The target was a ferredoxin subunit of nitrite reductase and ring-hydroxylating dioxygenase from Solitalea, possibly a single domain of it: MAVKWYKLEGINWIEQDNRNYSLAFQKIGSAKICLLKRGDAIDAFQNKCPHAGGSLSEGWVENDSIVCPVHRHKFDIKNGRETTEQGNCIRIYPVKIIDADLFIGLPVSYLNPINWFK

The starting binder was an antibody Fv, made of a VH and a VL chain: VH: EVQLVESGGDLVKPGGSLKLSCAASGFSFEYYEMSWVRQTPDKRLEWVATISSSGSSTYYPDTVKGRFTISRDNAKNTLYLQMSSLKSEDTAMYYCTRPPTYSVSLEGDMAYWGQGTSVTVSS VL: NIMMTQSPSSLAVSAGEKVTMNCKSSQSLASPWLVAENLAWYQQKPGQSPKLLIYWVDMRASGVPDRFTGSGSGTDFTLTISSVQTEDLAVYYCHQSNPGSPPTFGGGTKLEIK

This is the structural model for those sequences.
Amino acid sequence: MAVKWYKLEGINWIEQDNRNYSLAFQKIGSAKICLLKRGDAIDAFQNKCPHAGGSLSEGWVENDSIVCPVHRHKFDIKNGRETTEQGNCIRIYPVKIIDADLFIGLPVSYLNPINWFK
Amino acid sequence: EVQLVESGGDLVKPGGSLKLSCAASGFSFEYYEMSWVRQTPDKRLEWVATISSSGSSTYYPDTVKGRFTISRDNAKNTLYLQMSSLKSEDTAMYYCTRPPTYSVSLEGDMAYWGQGTSVTVSS
Amino acid sequence: NIMMTQSPSSLAVSAGEKVTMNCKSSQSLASPWLVAENLAWYQQKPGQSPKLLIYWVDMRASGVPDRFTGSGSGTDFTLTISSVQTEDLAVYYCHQSNPGSPPTFGGGTKLEIK
């Protein structure tokens, strides 16, 4: 799958109850993205919980998982697999630093304007 | 700026035990998975163990499972490898690594290796 | 487990020549949950630790000259050095660390300069 890199700007990081991490929401084209910052580490993944459609950016982190606030389904932050049930996954997006700016890699199909209006 | 410094390598007899340490600095250690990788005398690289950022998950190849234990102390920024029932085929240079993932450090590099610590298992 | 097979095991070239080395995985590294294969190339010069050269198939690590190019997808991956320099004498390893699979290394390709 071809990937295009997008600069992330204006990230509204929300600190999580003194747990030493922050969550943010970003929308780029059709992609709705949850960002997680823990110290100097940044992870990016799909924002929509596949189980009930909850927003993962409104959840919390337990150990190595993001927890959906709706039914507490847990997804491994690094591989996207659900740790509470088999069969559900969230998409994981690569991020990188170029000249002190943060970029996210998205599938080229997310960039087609036709897909934004559905 | 990122540093991984291994220690604890030694000469041991078959059946012996040894504990390796890796001091990490220059990054938020507690939010990265860490691994041990060894290089045998024939220069092959072999993955030995991986531990998740919290320490709640550990993974091993069959060649060391049940004999080696990876652990971490996030308060001390230290990674460990407890080795027991050592065999001659465990002779290698042992590297502490922060392997490449989809996470990024704000410093920009995707992976780091220490200088290694030498383990020799010999009669 | 995903086996990584490198070829050739060794080669010798003159400075300025183009070099191509191959890495083949026993299973596809592509995944619908991952937008990029987590395949890396490491360079190990004599007496040194491995150093990251290429990550995510084709991304150069910091400070890596643009004569080094990674390419490939699925099961077949290539490292190319467009004009070999004398300082490129090393063993080159491919490495997969796709989530959900044990990480594995190729057997290495030793590059010598005539």
């Amino acid at each position: 799958m071809a990937v295009k890199w997008y600069k992330l700007e204006g990230i509204n990081w929300i600190e999580q109850d003194n747990r030493n991490y922050s969550l943010a929401f970003q929308k780029i084209g059709s992609a709705k993205i949850c960002l997680l910052k823990r110290g100097d580490a940044i992870d990016a993944f799909q924002n929509k919980c596949p189980h009930a459609g909850g927003s993962l950016s409104e959840g919390w982190v337990e150990n190595d998982s993001i927890v959906c606030p709706v039914h507490r389904h847990k997804f491994d932050i690094k591989n996207g697999r659900e740790t509470t049930e088999q069969g559900n996954c969230i998409r994981i997006y690569p991020v990188k630093i170029i000249d002190a700016d943060l970029f996210i890699g998205l599938p080229v199909s997310y960039l087609n304007p036709i897909n934004w209006f559905k | 700026e990122v540093q991984l410094v291994e220690s604890g390598g030694d000469l041991v007899k078959p059946g012996g035990s040894l504990k390796l340490s890796c001091a990490a600095s220059g990054f938020s250690f507690e939010y990265y998975e860490m691994s041990w990788v060894r290089q045998t005398p024939d220069k092959r690289l072999e993955w030995v163990a991986t531990i998740s950022s919290s320490g709640s998950s550990t993974y091993y190849p069959d060649t060391v499972k049940g004999r080696f234990t990876i652990s971490r102390d996030n308060a001390k920024n230290t990674l460990y490898l407890q080795m027991s029932s050592l065999k001659s085929e465990d002779t290698a240079m042992y590297y502490c690594t922060r392997p490449p993932t989809y996470s990024v450090s704000l410093e920009g590099d995707m992976a780091y290796w220490g200088q290694g610590t030498s383990v020799t298992v010999s009669s | 487990n995903i086996m990584m097979t490198q070829s050739p095991s060794s080669l010798a070239v003159s400075a300025g020549e183009k070099v191509t080395m191959n890495c083949k995985s026993s299973q596809s590294l592509a995944s619908p949950w991952l937008v990029a294969e987590n395949l890396a190339w490491y360079q190990q010069k004599p007496g040194q630790s491995p150093k990251l050269l290429i990550y995510w198939v084709d991304m150069r690590a910091s400070g890596v000259p643009d004569r080094f190019t990674g390419s490939g997808s699925g099961t077949d991956f290539t490292l190319t050095i467009s004009s070999v320099q004398t300082e490129d004498l090393a063993v080159y390893y491919c490495h997969q660390s796709n989530p959900g699979s044990p990480p594995t290394f190729g057997g290495g390709t030793k590059l010598e300069i005539k």

Numbering runs sequentially along each chain. Binder residues are marked VH or VL, and all others belong to the target. All structures and binding effects were computed with a model, and none was measured.

The site combined strands and loops. VH CDR-H1 lay against Arg38 through Ala41, and CDR-H2 met the loop carrying Asn63 and Asp64. CDR-H3 reached from Asp40 and Ile42 across to the stretch from Ile92 to Ile97, while VL covered Val3, Trp5 and much of Cys89 through Lys96. Each trial was compared with the parent sequence, meaning the best design up to that point.

The first trial was VH Ser56→Val in CDR-H2, where the serine had hydrogen-bonded to Asp64. The mutation was predicted to stabilize the complex and was carried forward. Valine gave up that bond and packed against Asn63. Because VH Ser52 and VH Ser54 also bonded to Asp64, this hydroxyl was probably dispensable, and a small nonpolar surface may have served better.

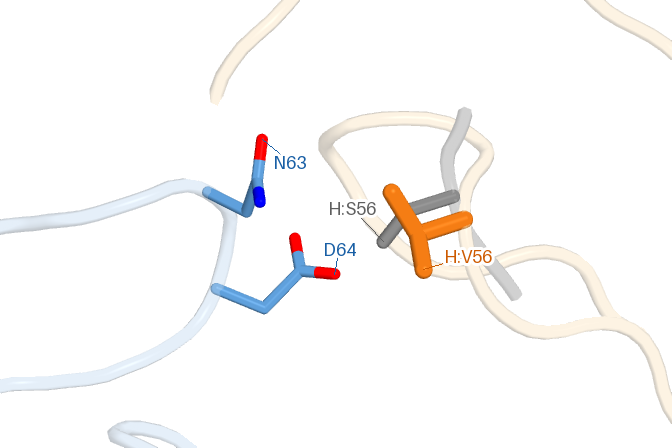
VH Ser56→Val beside Asn63 and Asp64, with the old side chain in gray, the new one in orange and target residues in blue. Each close-up shows one of several predicted models, with close polar atoms joined by dashes; the text follows the consensus of the predictions, so the two can differ.

Trial 2 combined VH Tyr32→His, VH Thr101→Ser and VL Met59→Glu. The tyrosine had hydrogen-bonded to Asp40 and packed against Asp40 and Ala41, the threonine had grazed Lys78, and the methionine had rested on Lys96. The modelled interaction got stronger, and all three mutations entered the parent sequence. VH His32 kept the Ala41 contact, VH Ser101 had no consistent partner, and VL Glu59 formed a salt bridge with Lys96 while packing against and hydrogen-bonding to Trp5. Nearby, VH Ser28 gained a hydrogen bond to Asp40 and VH Tyr31 a backbone bond to Lys78, although VH Glu33 came close to the like-charged Asp76. The gain could not be assigned to any one mutation.

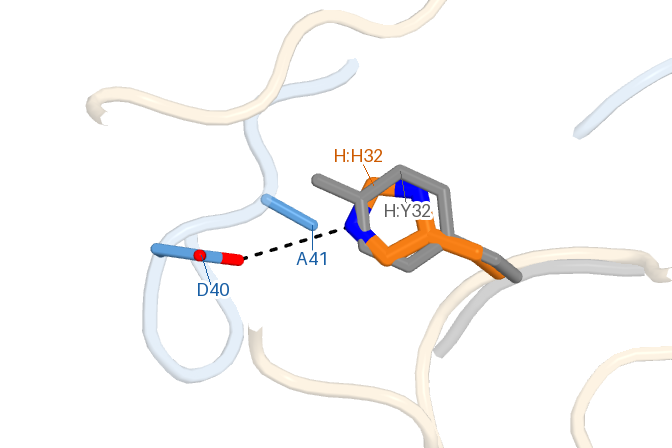
VH Tyr32→His with Asp40 and Ala41.

Trial 3 introduced VL Tyr55→Arg at a framework position that only brushed Lys96. Predicted binding was essentially unchanged, so the parent sequence stayed. Arginine was just as peripheral, while VL Glu59 traded its Trp5 contacts for packing on Lys96. This position seemed too marginal for the added charge to matter much.

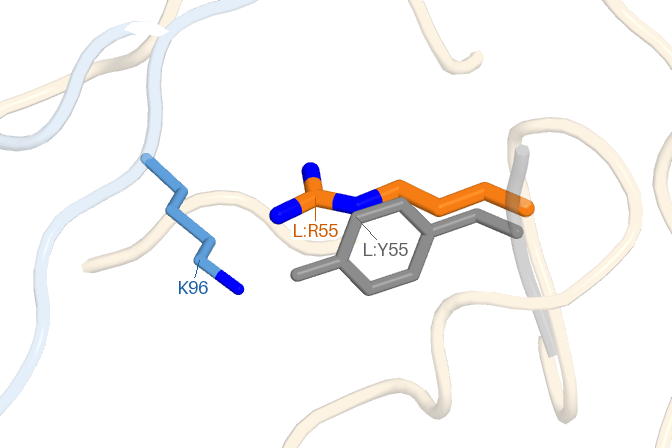
VL Tyr55→Arg near Lys96.

In trial 4, VH Tyr102→Phe altered a CDR-H3 residue that lay on Ile92, Tyr93 and Pro94 and made a backbone-to-backbone hydrogen bond with Val95. The mutation was computed to be neutral and was not kept. Phenylalanine lost the Tyr93 contact but preserved the rest, suggesting that the hydroxyl contributed little.

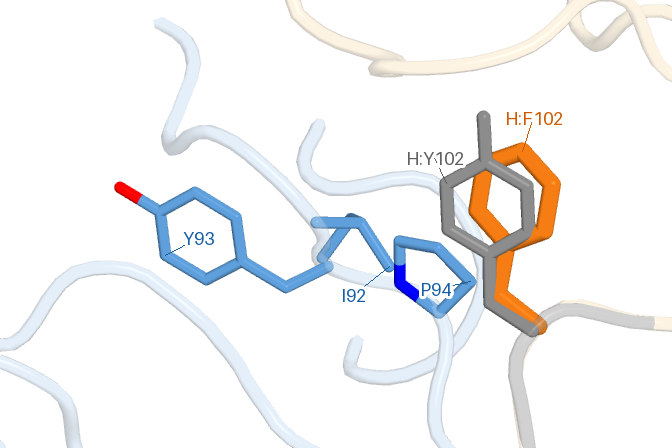
VH Tyr102→Phe with Ile92, Tyr93 and Pro94.

VH Ser52→Gly, in trial 5, removed a side chain that hydrogen-bonded to Asp64. This was predicted to destabilize the complex, and the serine was retained. Glycine hardly reached Asp64, and VH Tyr31 lost its bond to Lys78. VH Ser53 picked up a bond to Asp64, apparently without making up the difference. Glycine's flexibility may also have loosened the loop.

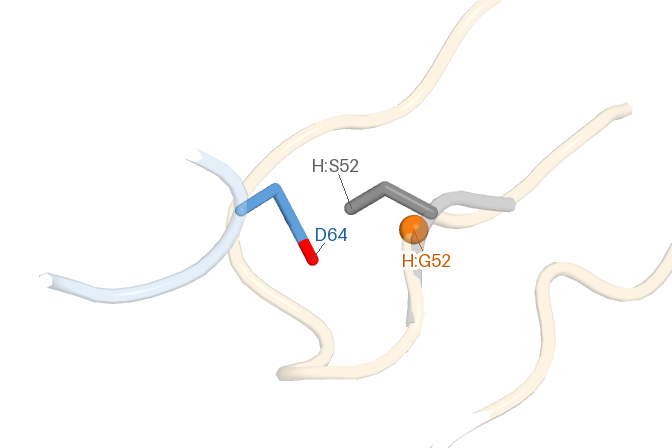
VH Ser52→Gly beside Asp64.

Trial 6 grouped VH His32→Tyr, VH Met110→Phe and VL Glu59→Met. The histidine had packed on Ala41, the methionine had skimmed Val95, and the glutamate had engaged Trp5 and Lys96. The set was computed to be strongly unfavorable and was dropped. The model could not place this binder reliably, leaving no contacts to interpret. Two mutations restored starting residues, which cast suspicion on the bulky VH Phe110, but it was never tested alone.

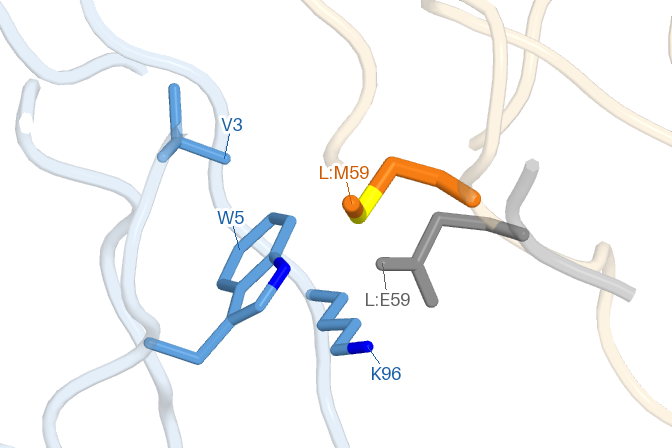
VL Glu59→Met with Val3, Trp5 and Lys96.

Trial 7 was VH Ser54→Arg. The serine had packed against Asn63 and bonded to Asp64 through both backbone and side chain. The modelled interaction got much weaker, so the mutation was discarded. Arginine merely leaned on Asp64 without forming a salt bridge, and VH Ser53 lost its backbone bond there too. A long side chain probably disrupted the close fit of this loop, despite its complementary charge.

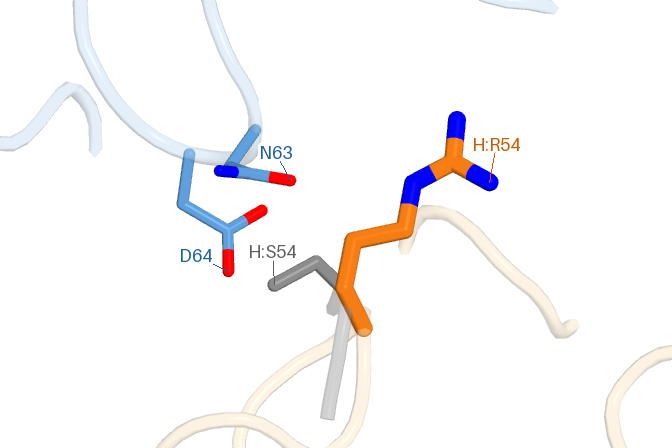
VH Ser54→Arg beside Asn63 and Asp64.

Trial 8 brought together VH Ser53→Lys, VL Val35→Asn and VL Tyr55→Asp. The serine had made a backbone bond to Asp64, and the tyrosine had lightly touched Lys96. The valine had nestled among the target's Val3, Arg91, Tyr93, Pro94, Leu106 and Pro107. Together the mutations were predicted to destabilize the complex greatly, and none was kept. The binder shifted: VH Lys53 kept the backbone bond and formed a salt bridge with Asp43 but approached the like-charged Arg38, VL Asn35 only grazed Ala2, and VL Asp55 had no lasting contact. CDR-H1 also lost bonds to Asp40 and Lys78. Placing a polar amide in a largely nonpolar patch was a plausible cause, though it was not isolated.

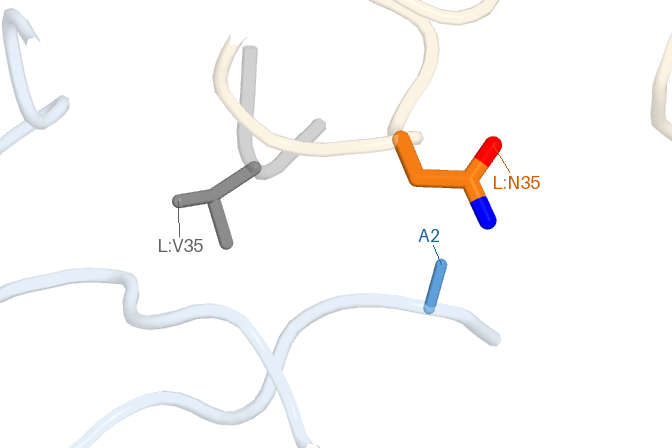
VL Val35→Asn near Ala2, with the old binder superimposed on the new pose.

Trial 9 tested VH Leu106→Met, where leucine packed against Asp40, Ile42 and Ile97 and shared a backbone hydrogen bond with Asp40. Computed stability held about level, and leucine remained. Methionine lost Ile42 but kept the other contacts, so a similarly sized hydrophobic residue appeared adequate.

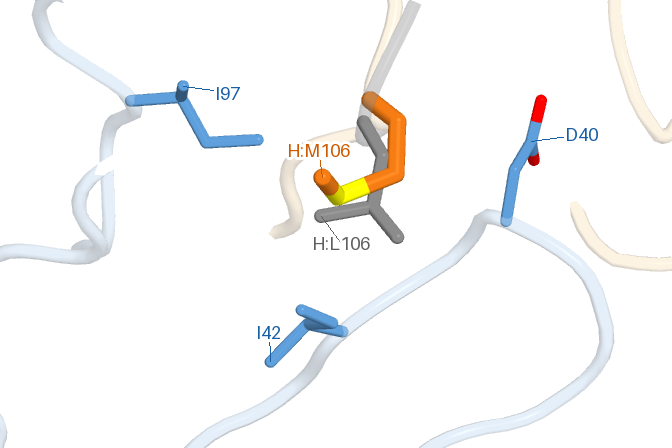
VH Leu106→Met with Asp40, Ile42 and Ile97.

In trial 10, VH Phe27→Tyr added a hydroxyl to a ring that scarcely met Asp40. It made no clear difference to the modelled interaction and was left out. Tyrosine stayed at the margin, which probably explained the result, although VH Ser28 gained packing on Asp40.

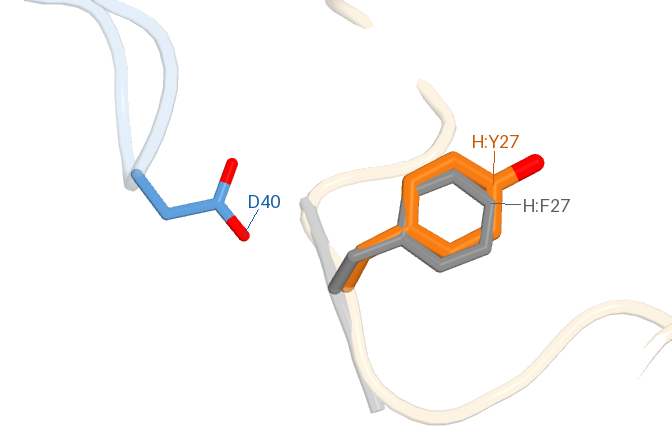
VH Phe27→Tyr near Asp40.

Trial 11, VL Glu59→Phe, replaced the residue that bonded to Trp5 and paired with Lys96. The complex was predicted to be about as stable as before, and the parent sequence stood. Phenylalanine packed against both residues, perhaps exchanging polar interactions for nonpolar ones of similar worth.

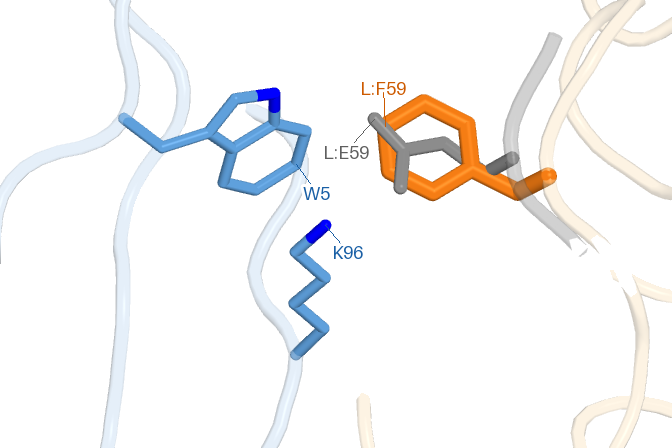
VL Glu59→Phe with Trp5 and Lys96.

Trial 12 made VL Glu59→Met on its own, replacing the same partner of Trp5 and Lys96. It too was computed to be neutral and was not adopted. Methionine packed only on Lys96, so the salt bridge seemed optional. By inference, the gain in trial 2 and the loss in trial 6 owed more to their VH mutations, alone or in combination.

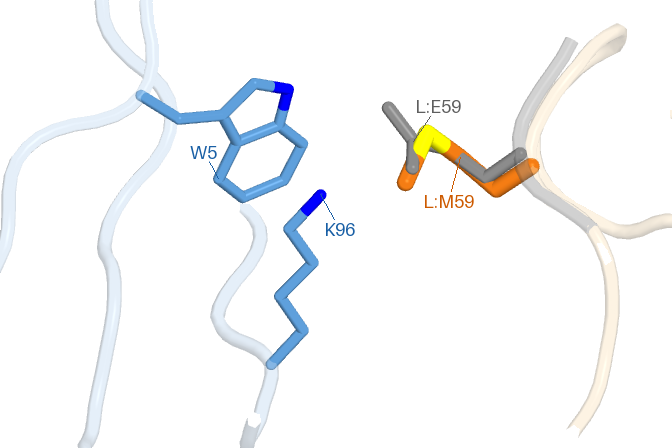
VL Glu59→Met with Trp5 and Lys96.

Trial 13 was VH Glu107→Ser in CDR-H3. The glutamate made only glancing contact with Asp40, a like charge it had sat close to in the starting design. The mutation was computed to be favorable and joined the parent sequence. VH Ser107 hydrogen-bonded to Asp40, as now did VH Ser105, and VH Ser28 packed against Gly39 and Asp40. Replacing a carboxylate with a small hydrogen-bond donor likely relieved repulsion and let the loops settle around the aspartate.

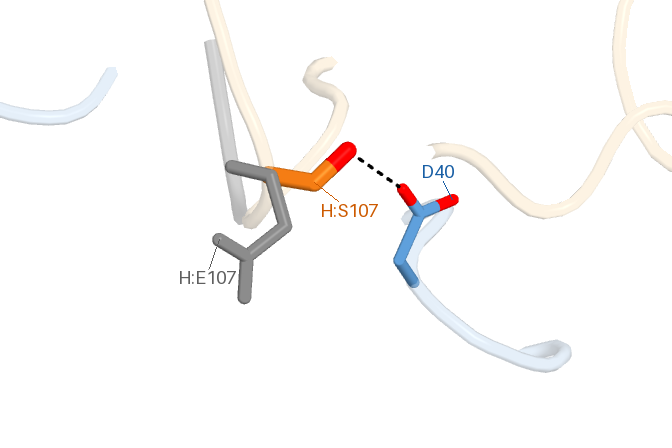
VH Glu107→Ser beside Asp40.

Trial 14 repeated VH Leu106→Met in the new parent sequence, where leucine still contacted Asp40, Ile42 and Ile97. The modelled interaction was neither clearly stronger nor weaker, and leucine was kept. Methionine preserved all those contacts, including the backbone bond, again suggesting that either residue fitted.

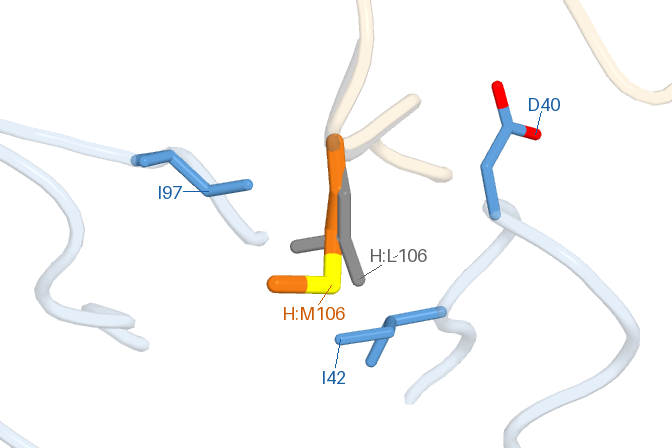
VH Leu106→Met in the updated parent sequence, with Asp40, Ile42 and Ile97.

The best design came from trial 13 and carried VH Tyr32→His, VH Ser56→Val, VH Thr101→Ser, VH Glu107→Ser and VL Met59→Glu. It had a confidently modelled interface and was predicted to bind far better than the starting design.

Its sequence was: VH: EVQLVESGGDLVKPGGSLKLSCAASGFSFEYHEMSWVRQTPDKRLEWVATISSSGVSTYYPDTVKGRFTISRDNAKNTLYLQMSSLKSEDTAMYYCTRPPSYSVSLSGDMAYWGQGTSVTVSS VL: NIMMTQSPSSLAVSAGEKVTMNCKSSQSLASPWLVAENLAWYQQKPGQSPKLLIYWVDERASGVPDRFTGSGSGTDFTLTISSVQTEDLAVYYCHQSNPGSPPTFGGGTKLEIK

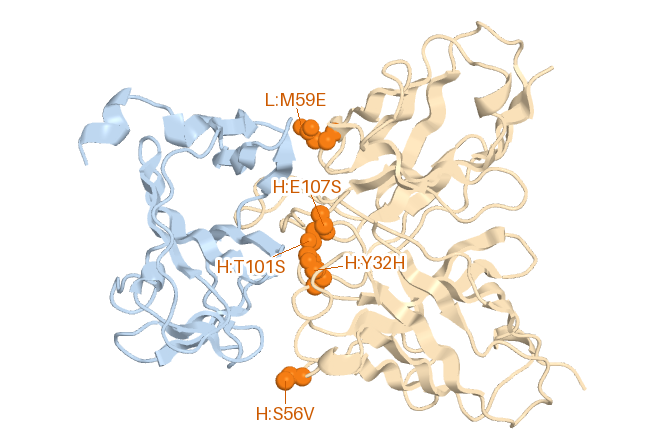
The final complex, with the target in pale blue, the binder in pale orange and side chains that differ from the start as orange spheres.

For this target, the predictions favored small, neutral hydrogen-bond donors around two aspartates. Asp40 was served by VH Ser28, VH His32, VH Ser105 and VH Ser107, and Asp64 by the serines at VH 52 to 54, with VH Val56 packing on neighboring Asn63. Between them, CDR-H3 made backbone bonds to Asp40, Ile42 and Val95, with an aromatic ring at VH 102 and leucine or methionine at VH 106. VH Val104, VL Val35 and VL Trp56 supplied further nonpolar packing, though none was varied alone, and VL 59 accepted charged or hydrophobic residues. The predictions argued against an acid at VH 107, glycine at VH 52 and arginine at VH 54. Less certainly, they also warned against a polar residue at VL 35 and an aromatic one at VH 110.